# Redesigning a nanobody against a Burkholderiaceae transcriptional regulator

Our target is a transcriptional regulator from Burkholderiaceae, or possibly one domain of it.

Target sequence: MVKFPVSQLDRTFSALVDPTRRAILARLEREPGLSVTEIARPLPIKLPAVMKHLDVLSDAGLISRIKSGRTVSVELVAAPMEEAMAWLSRYQRFWSASLDRLANFVEGEDE

The site combines two helical stretches, Pro19 to Arg30 and Ile39 to Arg41, with a loop from Pro42 to Lys46. It offers nonpolar side chains, several arginines and exposed backbone.

Our binder, a nanobody, starts as: EVQLVESGGGLVQAGGSLRLSCVASGISVREAIIAWYRQPPGNERDWVATIFGENIRYADSVKGRFTVSRDNAKNTLYLQMNSLEPEDTATYYCWDLERDIWGQGTLVTVSS

Backbone model:
Amino acid sequence: MVKFPVSQLDRTFSALVDPTRRAILARLEREPGLSVTEIARPLPIKLPAVMKHLDVLSDAGLISRIKSGRTVSVELVAAPMEEAMAWLSRYQRFWSASLDRLANFVEGEDE
Amino acid sequence: EVQLVESGGGLVQAGGSLRLSCVASGISVREAIIAWYRQPPGNERDWVATIFGENIRYADSVKGRFTVSRDNAKNTLYLQMNSLEPEDTATYYCWDLERDIWGQGTLVTVSS
Repeated sequence: MVKFPVSQLDRTFSALVDPTRRAILARLEREPGLSVTEIARPLPIKLPAVMKHLDVLSDAGLISRIKSGRTVSVELVAAPMEEAMAWLSRYQRFWSASLDRLANFVEGEDE
Repeated sequence: EVQLVESGGGLVQAGGSLRLSCVASGISVREAIIAWYRQPPGNERDWVATIFGENIRYADSVKGRFTVSRDNAKNTLYLQMNSLEPEDTATYYCWDLERDIWGQGTLVTVSS
């Protein structure tokens, strides 16, 4: 029986597929060090489901949890996104000319 | 670009009702995670309700009095506020959680 390994890139993309997890990451980018309760408050799901989302993010290396007394704070760890962005950037040539034309139209010729 | 524009605020007497609108552009309200927040004068923003698909959650302080609804054709969310109390006085915002974009807000004043 052969099993294929799950790469870090696989975990990163799997974690980023979910809109709730993307909302959590966006919040942490602006407000580092939020508690789990603060993260959960505006989400459309209950705390146990939020905890499962945080586990997925942590397994992908996209967050870290830091316990201070009775409070667990959560911080964004952006390094795995850098690898995902590098992978996506391989395909930038398919739209770069269009972006250059739009930029030149709006901003003139200095680019 | 994504924009959210709130409207419908105004002055209303305690016990009254008001309906707020949040008009979205650049995104589909059907697919977005959008929250209503409010900021009472001199205080921090406080969560009111969130809608995502058919899931809606409300803060305990507004449950039973406020209702969120969606009109996909107008790309608009509504906050129906009934049985208003002076404590509901605030600037009300809608927030796209995933994109971290806020509207400019609409003021609701509830007089005794």

Numbering is sequential along each chain, with no antibody scheme. Every complex here is a model, and every binding outcome is a prediction drawn from it. All mutations are in the nanobody, and each mutant is compared with the working design, the best so far.

## Serine in place of Thr50, glutamate in place of Asp100

Thr50, in CDR2, hydrogen-bonds to the backbone of target Pro42 and touches Pro44. Asp100, in CDR3, forms a salt bridge with target Arg30.

The pair is expected to enhance affinity and becomes the working design. Serine preserves the hydrogen bond, while glutamate keeps the bridge and also reaches target Ala26. That reach may help, though neither mutation is tested alone.

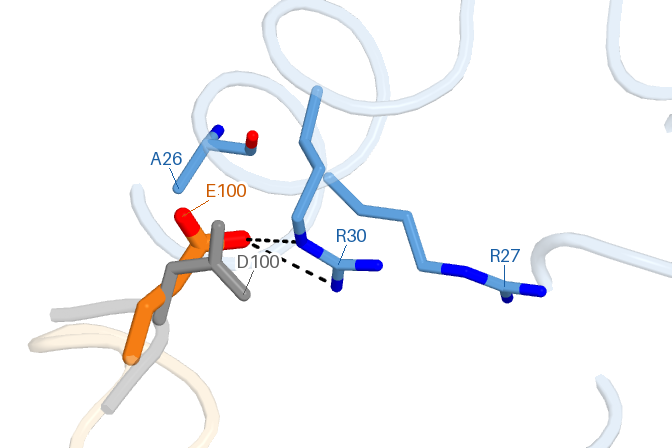
Glutamate in place of Asp100 beside target Ala26, Arg27 and Arg30, with the old side chain gray, the new orange and target residues blue. Only one of the repeated predictions is pictured each time, with dashes for its possible hydrogen bonds; the text follows the consensus of the predictions, so the two can differ.

## Leucine in place of Ile33, isoleucine in place of Ser50

Ile33, in CDR1, rests against target Pro19, Thr20 and Pro44, while Ser50 bonds to the Pro42 backbone.

This mutant is predicted to bind far worse, and we drop it. No reliable complex emerges. Isoleucine plausibly crowds the target loop, and it has no hydroxyl to offer.

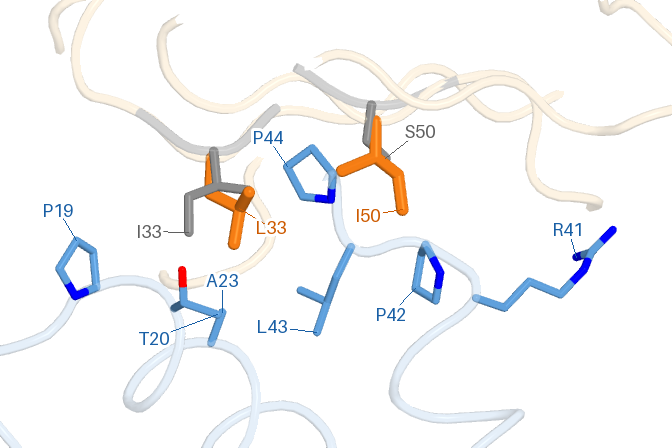
Leucine 33 and isoleucine 50, overlaid on the earlier pose near target Pro19, Pro42 and Pro44.

## Lysine in place of Ala59, proline in place of Glu98

Ala59, in CDR2, has no stable contact. Glu98, in CDR3, touches target Ala23 and pairs with Arg22.

We expect reduced affinity and keep neither mutation. Proline gains contact with target Pro19 but forfeits the salt bridge, and lysine sits near target Arg41. Both electrostatic changes look unfavorable.

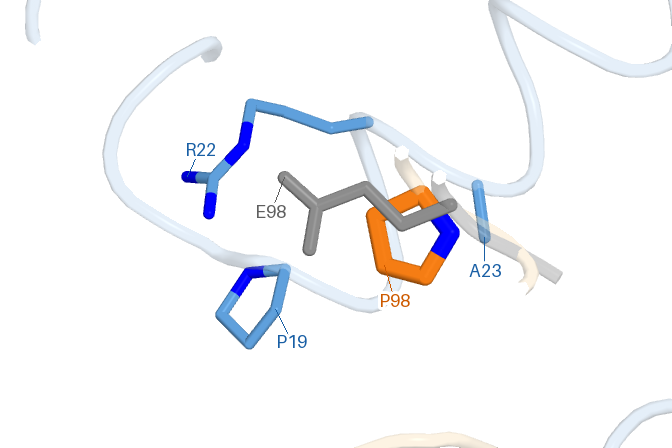
Proline in place of Glu98, with target Pro19, Arg22 and Ala23.

## Valine in place of Ile33, threonine in place of Ser50, lysine in place of Arg57, aspartate in place of Glu100

Arg57, in CDR2, hydrogen-bonds to the backbone of target Ala40, Arg41 and Leu43 and lies against Pro44 and Ile45. Ile33 and Ser50 also meet target Pro44, and Glu100 bridges to Arg30.

Predicted binding is much worse, so the working design stands. Threonine and aspartate restore the starting residues. Lysine keeps the hydrogen bonds but loses target Ile45, and valine only grazes Pro19, suggesting that thinner packing is the cost.

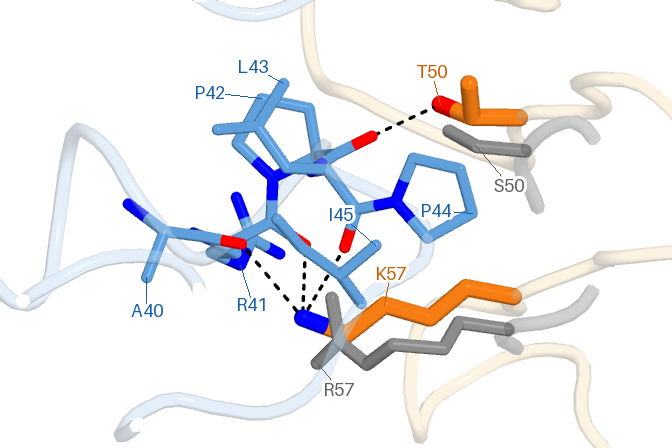
Lysine 57 and threonine 50 along target Ala40 to Ile45.

## Glutamate in place of Ile56, tyrosine in place of Leu97

Ile56, in CDR2, just brushes target Pro44. Leu97, in CDR3, contacts only target Pro42.

The mutant is predicted to bind better, and we carry both mutations forward. Tyrosine spreads across target Ala23, Ile24, Arg27, Pro42 and Leu43 and hydrogen-bonds to the Ile39 backbone. Nearby, binder Ile33 shifts onto target Leu43. Glutamate remains peripheral, so the likelier contributor is tyrosine, whose ring and hydroxyl suit a nonpolar patch edged by backbone.

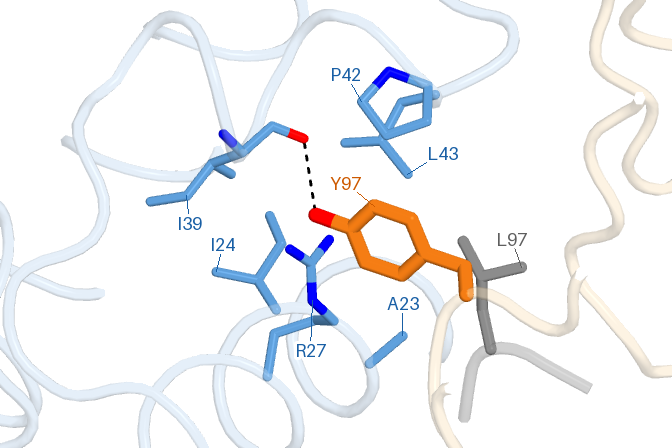
Tyrosine in place of Leu97 among target Ala23, Ile24, Arg27, Ile39, Pro42 and Leu43.

## Isoleucine in place of Ser28, aspartate in place of Glu100

Ser28, in CDR1, makes no steady contact. Glu100 now pairs with target Arg27, touches Arg30 and lies near the like-charged Glu31.

Expected affinity is essentially unchanged, and we stay with the working design. Isoleucine remains uninvolved, while aspartate pairs with target Arg30 instead. Apparently either acid can find an arginine.

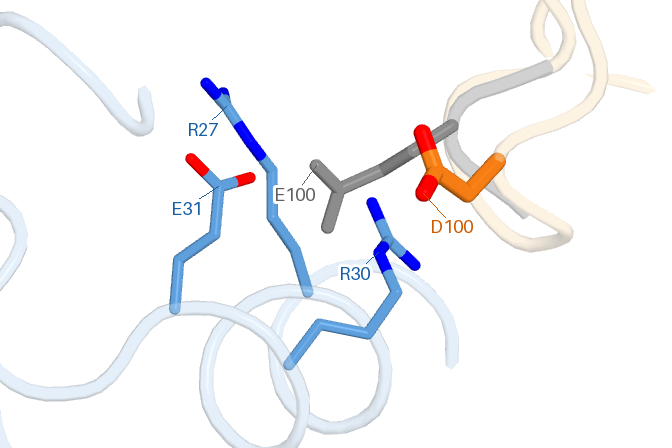
Aspartate in place of Glu100, with target Arg27, Arg30 and Glu31.

## Glutamate in place of Asn55, glutamine in place of Tyr97, serine in place of Glu98, histidine in place of Arg99

Asn55, in CDR2, touches target Pro44 and Ile45. Tyr97 fills its patch, Glu98 meets target Ala23 and Ala26, and Arg99 skims Arg30.

These mutations are expected to reduce affinity sharply and are discarded. The model finds no convincing pose. Losing tyrosine's ring is one plausible cause among several.

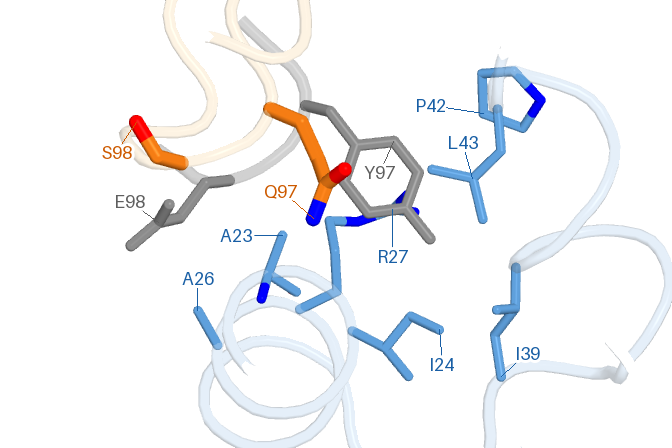
Glutamine 97 and serine 98, overlaid on the earlier pose near target Ala23, Arg27 and Pro42.

## Threonine in place of Ile33, asparagine in place of Ser50

Ile33 leans on target Leu43, and Ser50 bonds to the Pro42 backbone.

Far worse binding is predicted, and we move on without them. The placement becomes uncertain. Asparagine can donate a hydrogen bond but may be too large here, while threonine removes nonpolar surface.

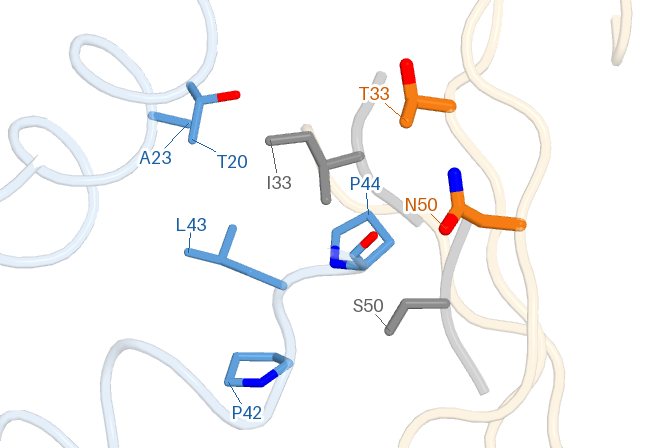
Threonine 33 and asparagine 50 near target Pro42, Leu43 and Pro44.

## Arginine in place of Ser50, leucine in place of Phe52, lysine in place of Arg57, proline in place of Glu100

Phe52, in CDR2, contacts target Pro19 and Pro44. Ser50 and Arg57 hold the target loop's backbone, and Glu100 pairs with target Arg27.

We expect a large drop in affinity and reject the set. With no dependable pose, we can only suspect crowding at position 50 and the removal of several contacts at once.

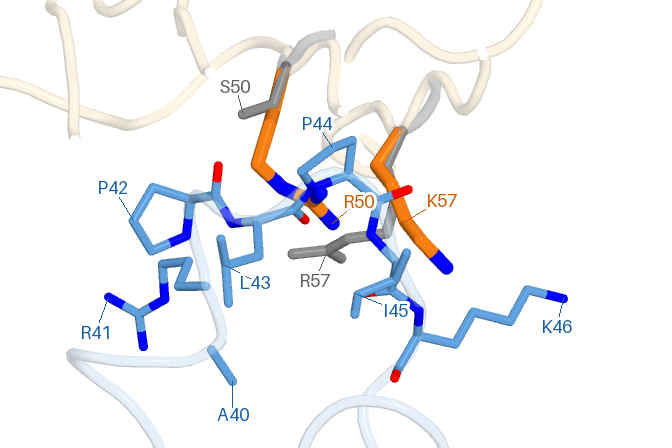
Lysine 57 and arginine 50, overlaid on the earlier pose along target Ala40 to Lys46.

## Leucine in place of Ser50, threonine in place of Ile51, serine in place of Asn55, phenylalanine in place of Tyr97

Ser50 and Asn55 touch target Pro44, which Ile51 barely reaches. Tyr97 bonds to the backbone of target Ile39.

The mutant is predicted to bind much worse and is set aside. No pose is trustworthy. The hydroxyls at positions 50 and 97 both disappear, probably releasing the target's backbone.

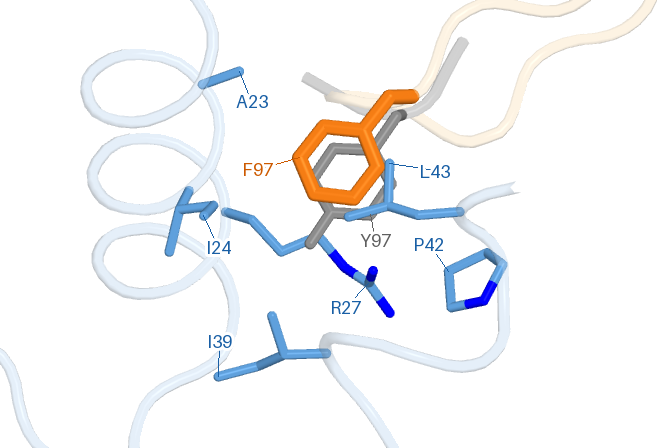
Phenylalanine in place of Tyr97 near target Arg27, Ile39 and Pro42.

## Phenylalanine in place of Tyr97, lysine in place of Glu100

Tyr97 combines broad packing with its bond to target Ile39, and Glu100 bridges to target Arg27.

Together these are expected to reduce affinity greatly, so neither stays. Phenylalanine retains the packing but loses the hydrogen bond. Lysine leaves the target's arginines for a salt bridge with Glu31. Either the missing hydroxyl or the reversed charge could be responsible.

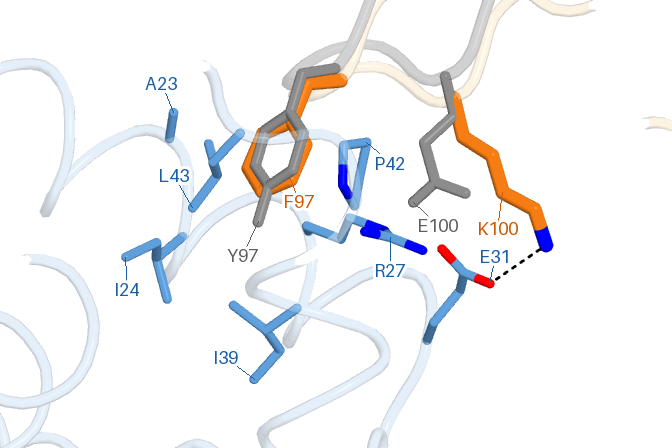
Phenylalanine 97 and lysine 100, with target Arg27, Glu31 and Ile39.

## Glutamine in place of Ile33, histidine in place of Asn55, tyrosine in place of Arg57, isoleucine in place of Trp95

Trp95, in CDR3, lies against target Arg27 and Pro42. Ile33, Asn55 and Arg57 line the target loop from Leu43 to Ile45.

The prediction is far worse binding, leaving the working design intact. No clear pose survives. Tyrosine probably cannot reproduce arginine's spread of hydrogen bonds, and isoleucine offers less surface than tryptophan.

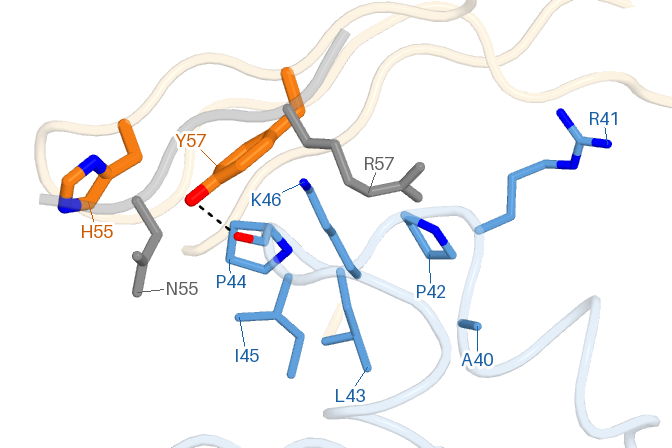
Tyrosine 57 and histidine 55 along target Ala40 to Lys46.

## Asparagine in place of Ser50, arginine in place of Phe52, glycine in place of Asn55, tyrosine in place of Arg99

Ser50, Phe52 and Asn55 surround target Pro44, while Arg99 hardly meets target Arg30.

Affinity is expected to fall steeply, and we keep none of these. The complex is not modeled with confidence, perhaps because the snug enclosure around that proline is dismantled.

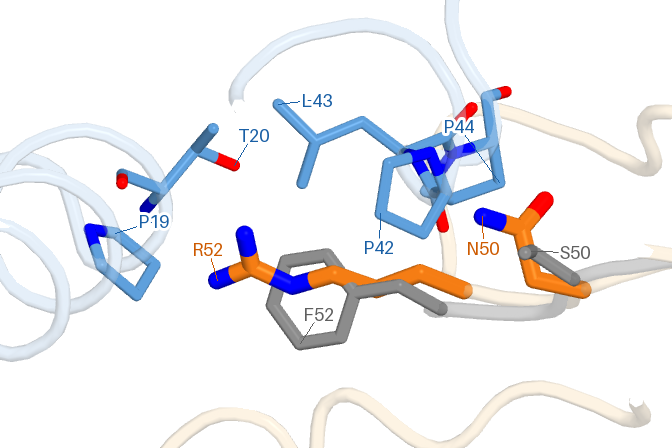
Arginine 52 and asparagine 50, overlaid on the earlier pose near target Pro19, Pro42 and Pro44.

## Leucine in place of Ile33, asparagine in place of Ser50, aspartate in place of Arg57, glycine in place of Tyr97

Ile33 touches target Leu43. Ser50, Arg57 and Tyr97 all hydrogen-bond to the target's backbone.

This combination is predicted to bind far worse and goes no further. It yields no credible pose. Aspartate is ill suited to bonding with backbone carbonyls, and glycine presumably leaves tyrosine's patch empty.

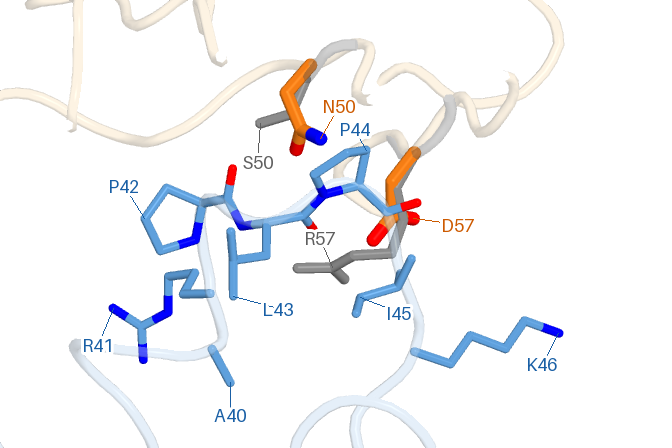
Aspartate 57 and asparagine 50, overlaid on the earlier pose along target Ala40 to Lys46.

## Leucine in place of Phe52, histidine in place of Glu56, leucine in place of Arg57, phenylalanine in place of Tyr97

Phe52 spans target Pro19 and Pro44, and Glu56 grazes the latter. Arg57 bonds to the target backbone at Ala40, Arg41, Leu43 and Ile45, and Tyr97 at Ile39.

We expect greatly reduced affinity and discard the mutant. Both leucines touch only target Pro44, and positions 57 and 97 lose their hydrogen bonds. Nonpolar contact alone seems insufficient.

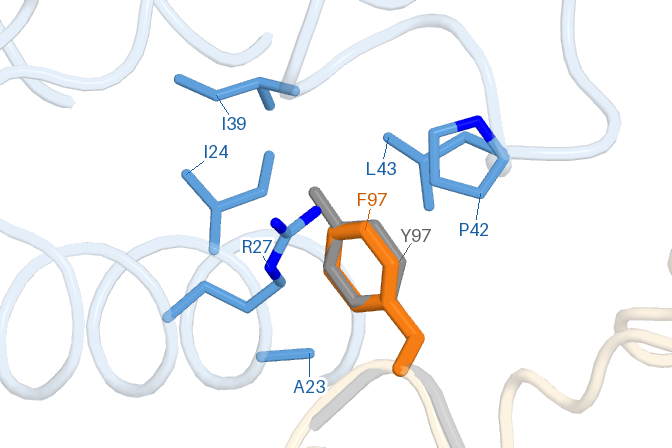
Phenylalanine in place of Tyr97 among target Ala23, Ile39 and Leu43.

## Leucine in place of Asn55, isoleucine in place of Tyr97

Asn55 sits against target Pro44 and Ile45, and Tyr97 stretches from target Ala23 to Leu43.

Much worse binding is predicted, so neither is retained. The pose is unresolved. Isoleucine lacks both ring and hydroxyl, a likely handicap, though leucine may contribute.

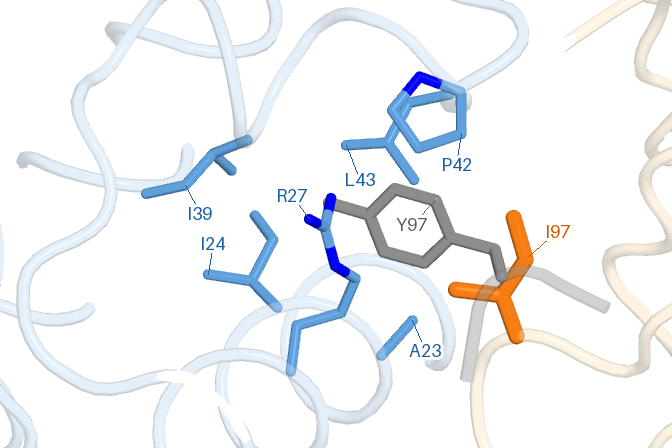
Isoleucine in place of Tyr97 near target Ala23, Ile39 and Leu43.

## Arginine in place of Gly53, threonine in place of Glu56, serine in place of Tyr58, aspartate in place of Glu100

In CDR2, Gly53 and Tyr58 lack steady contacts, and Glu56 brushes target Pro44. Glu100 pairs with target Arg27, close to Glu31.

The set is expected to enhance affinity and becomes the working design. Aspartate pairs with target Arg30, and the backbone of binder Tyr97 also bonds to that arginine, but both happened earlier without a gain. The new arginine only skims target Pro19, and threonine and serine stay peripheral. The contacts do not explain this improvement.

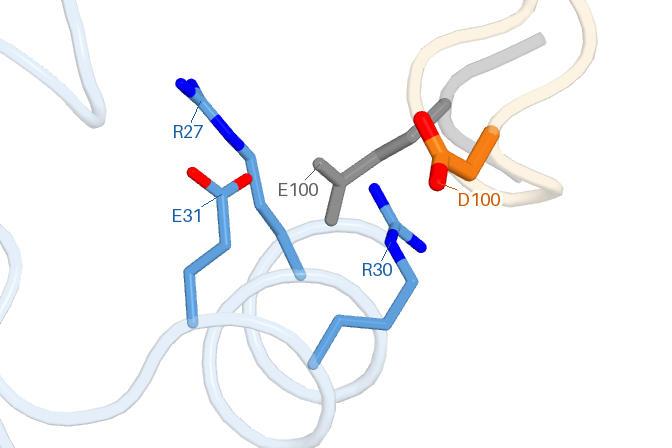
Aspartate in place of Glu100 beside target Arg27, Arg30 and Glu31.

## Leucine in place of Ser50, methionine in place of Ile51

Ser50 still bonds to the backbone of target Pro42, with Ile51 at the fringe of Pro44.

The pair is predicted to bind far worse and is dropped. No confident placement emerges, again suggesting that position 50 has little spare room.

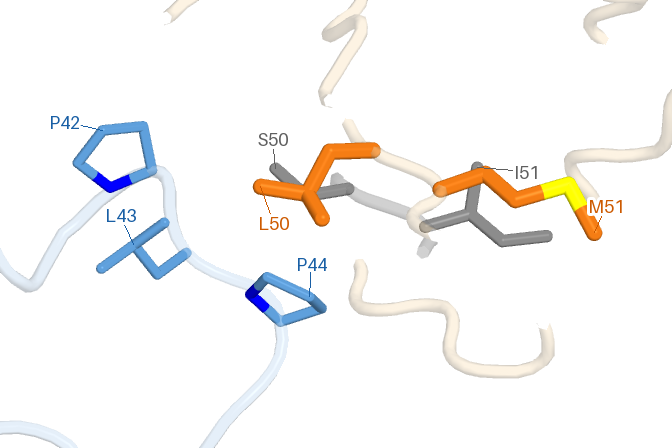
Leucine 50 and methionine 51 near target Pro42, Leu43 and Pro44.

## What this target wants from a binder

The best design carries Ser50, Arg53, Thr56, Ser58 and Tyr97, with Asp100 restored. It has a confidently modeled interface and is predicted to bind far better than the starting nanobody.

Final sequence: EVQLVESGGGLVQAGGSLRLSCVASGISVREAIIAWYRQPPGNERDWVASIFRENTRSADSVKGRFTVSRDNAKNTLYLQMNSLEPEDTATYYCWDYERDIWGQGTLVTVSS

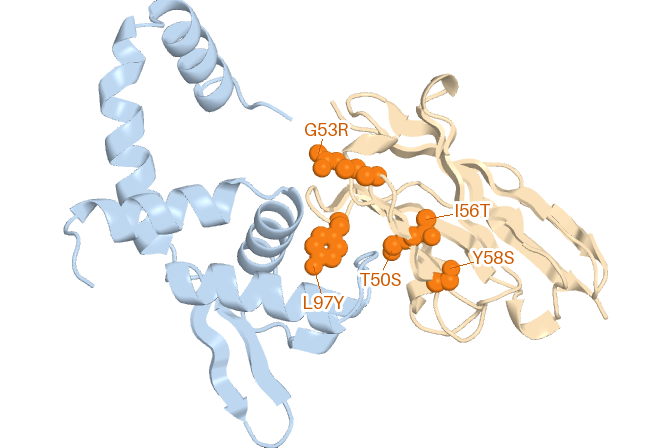
The final complex, with the target pale blue, the binder pale orange and side chains that differ from the start as orange spheres.

The predictions favor a binder that grips the target's backbone from Ile39 to Ile45. That means a small hydroxyl side chain at binder position 50, arginine at 57, and tyrosine at 97, whose ring also packs between helix and loop.

Around that grip, the binder's Tyr37, Trp47 and Trp95 cover target Pro42, its Phe52 and Asn55 meet target Pro44, and its Ile33 meets target Leu43. The target's arginines suit acidic partners, with binder Asp46 facing Arg41 and binder Asp100 facing Arg30.

The predictions argue against anything larger than threonine at binder position 50, against replacing Ile33, Arg57 or Tyr97, and against positive charge at 59 or 100. Because every mutant combines mutations, these preferences are inferences from recurring patterns.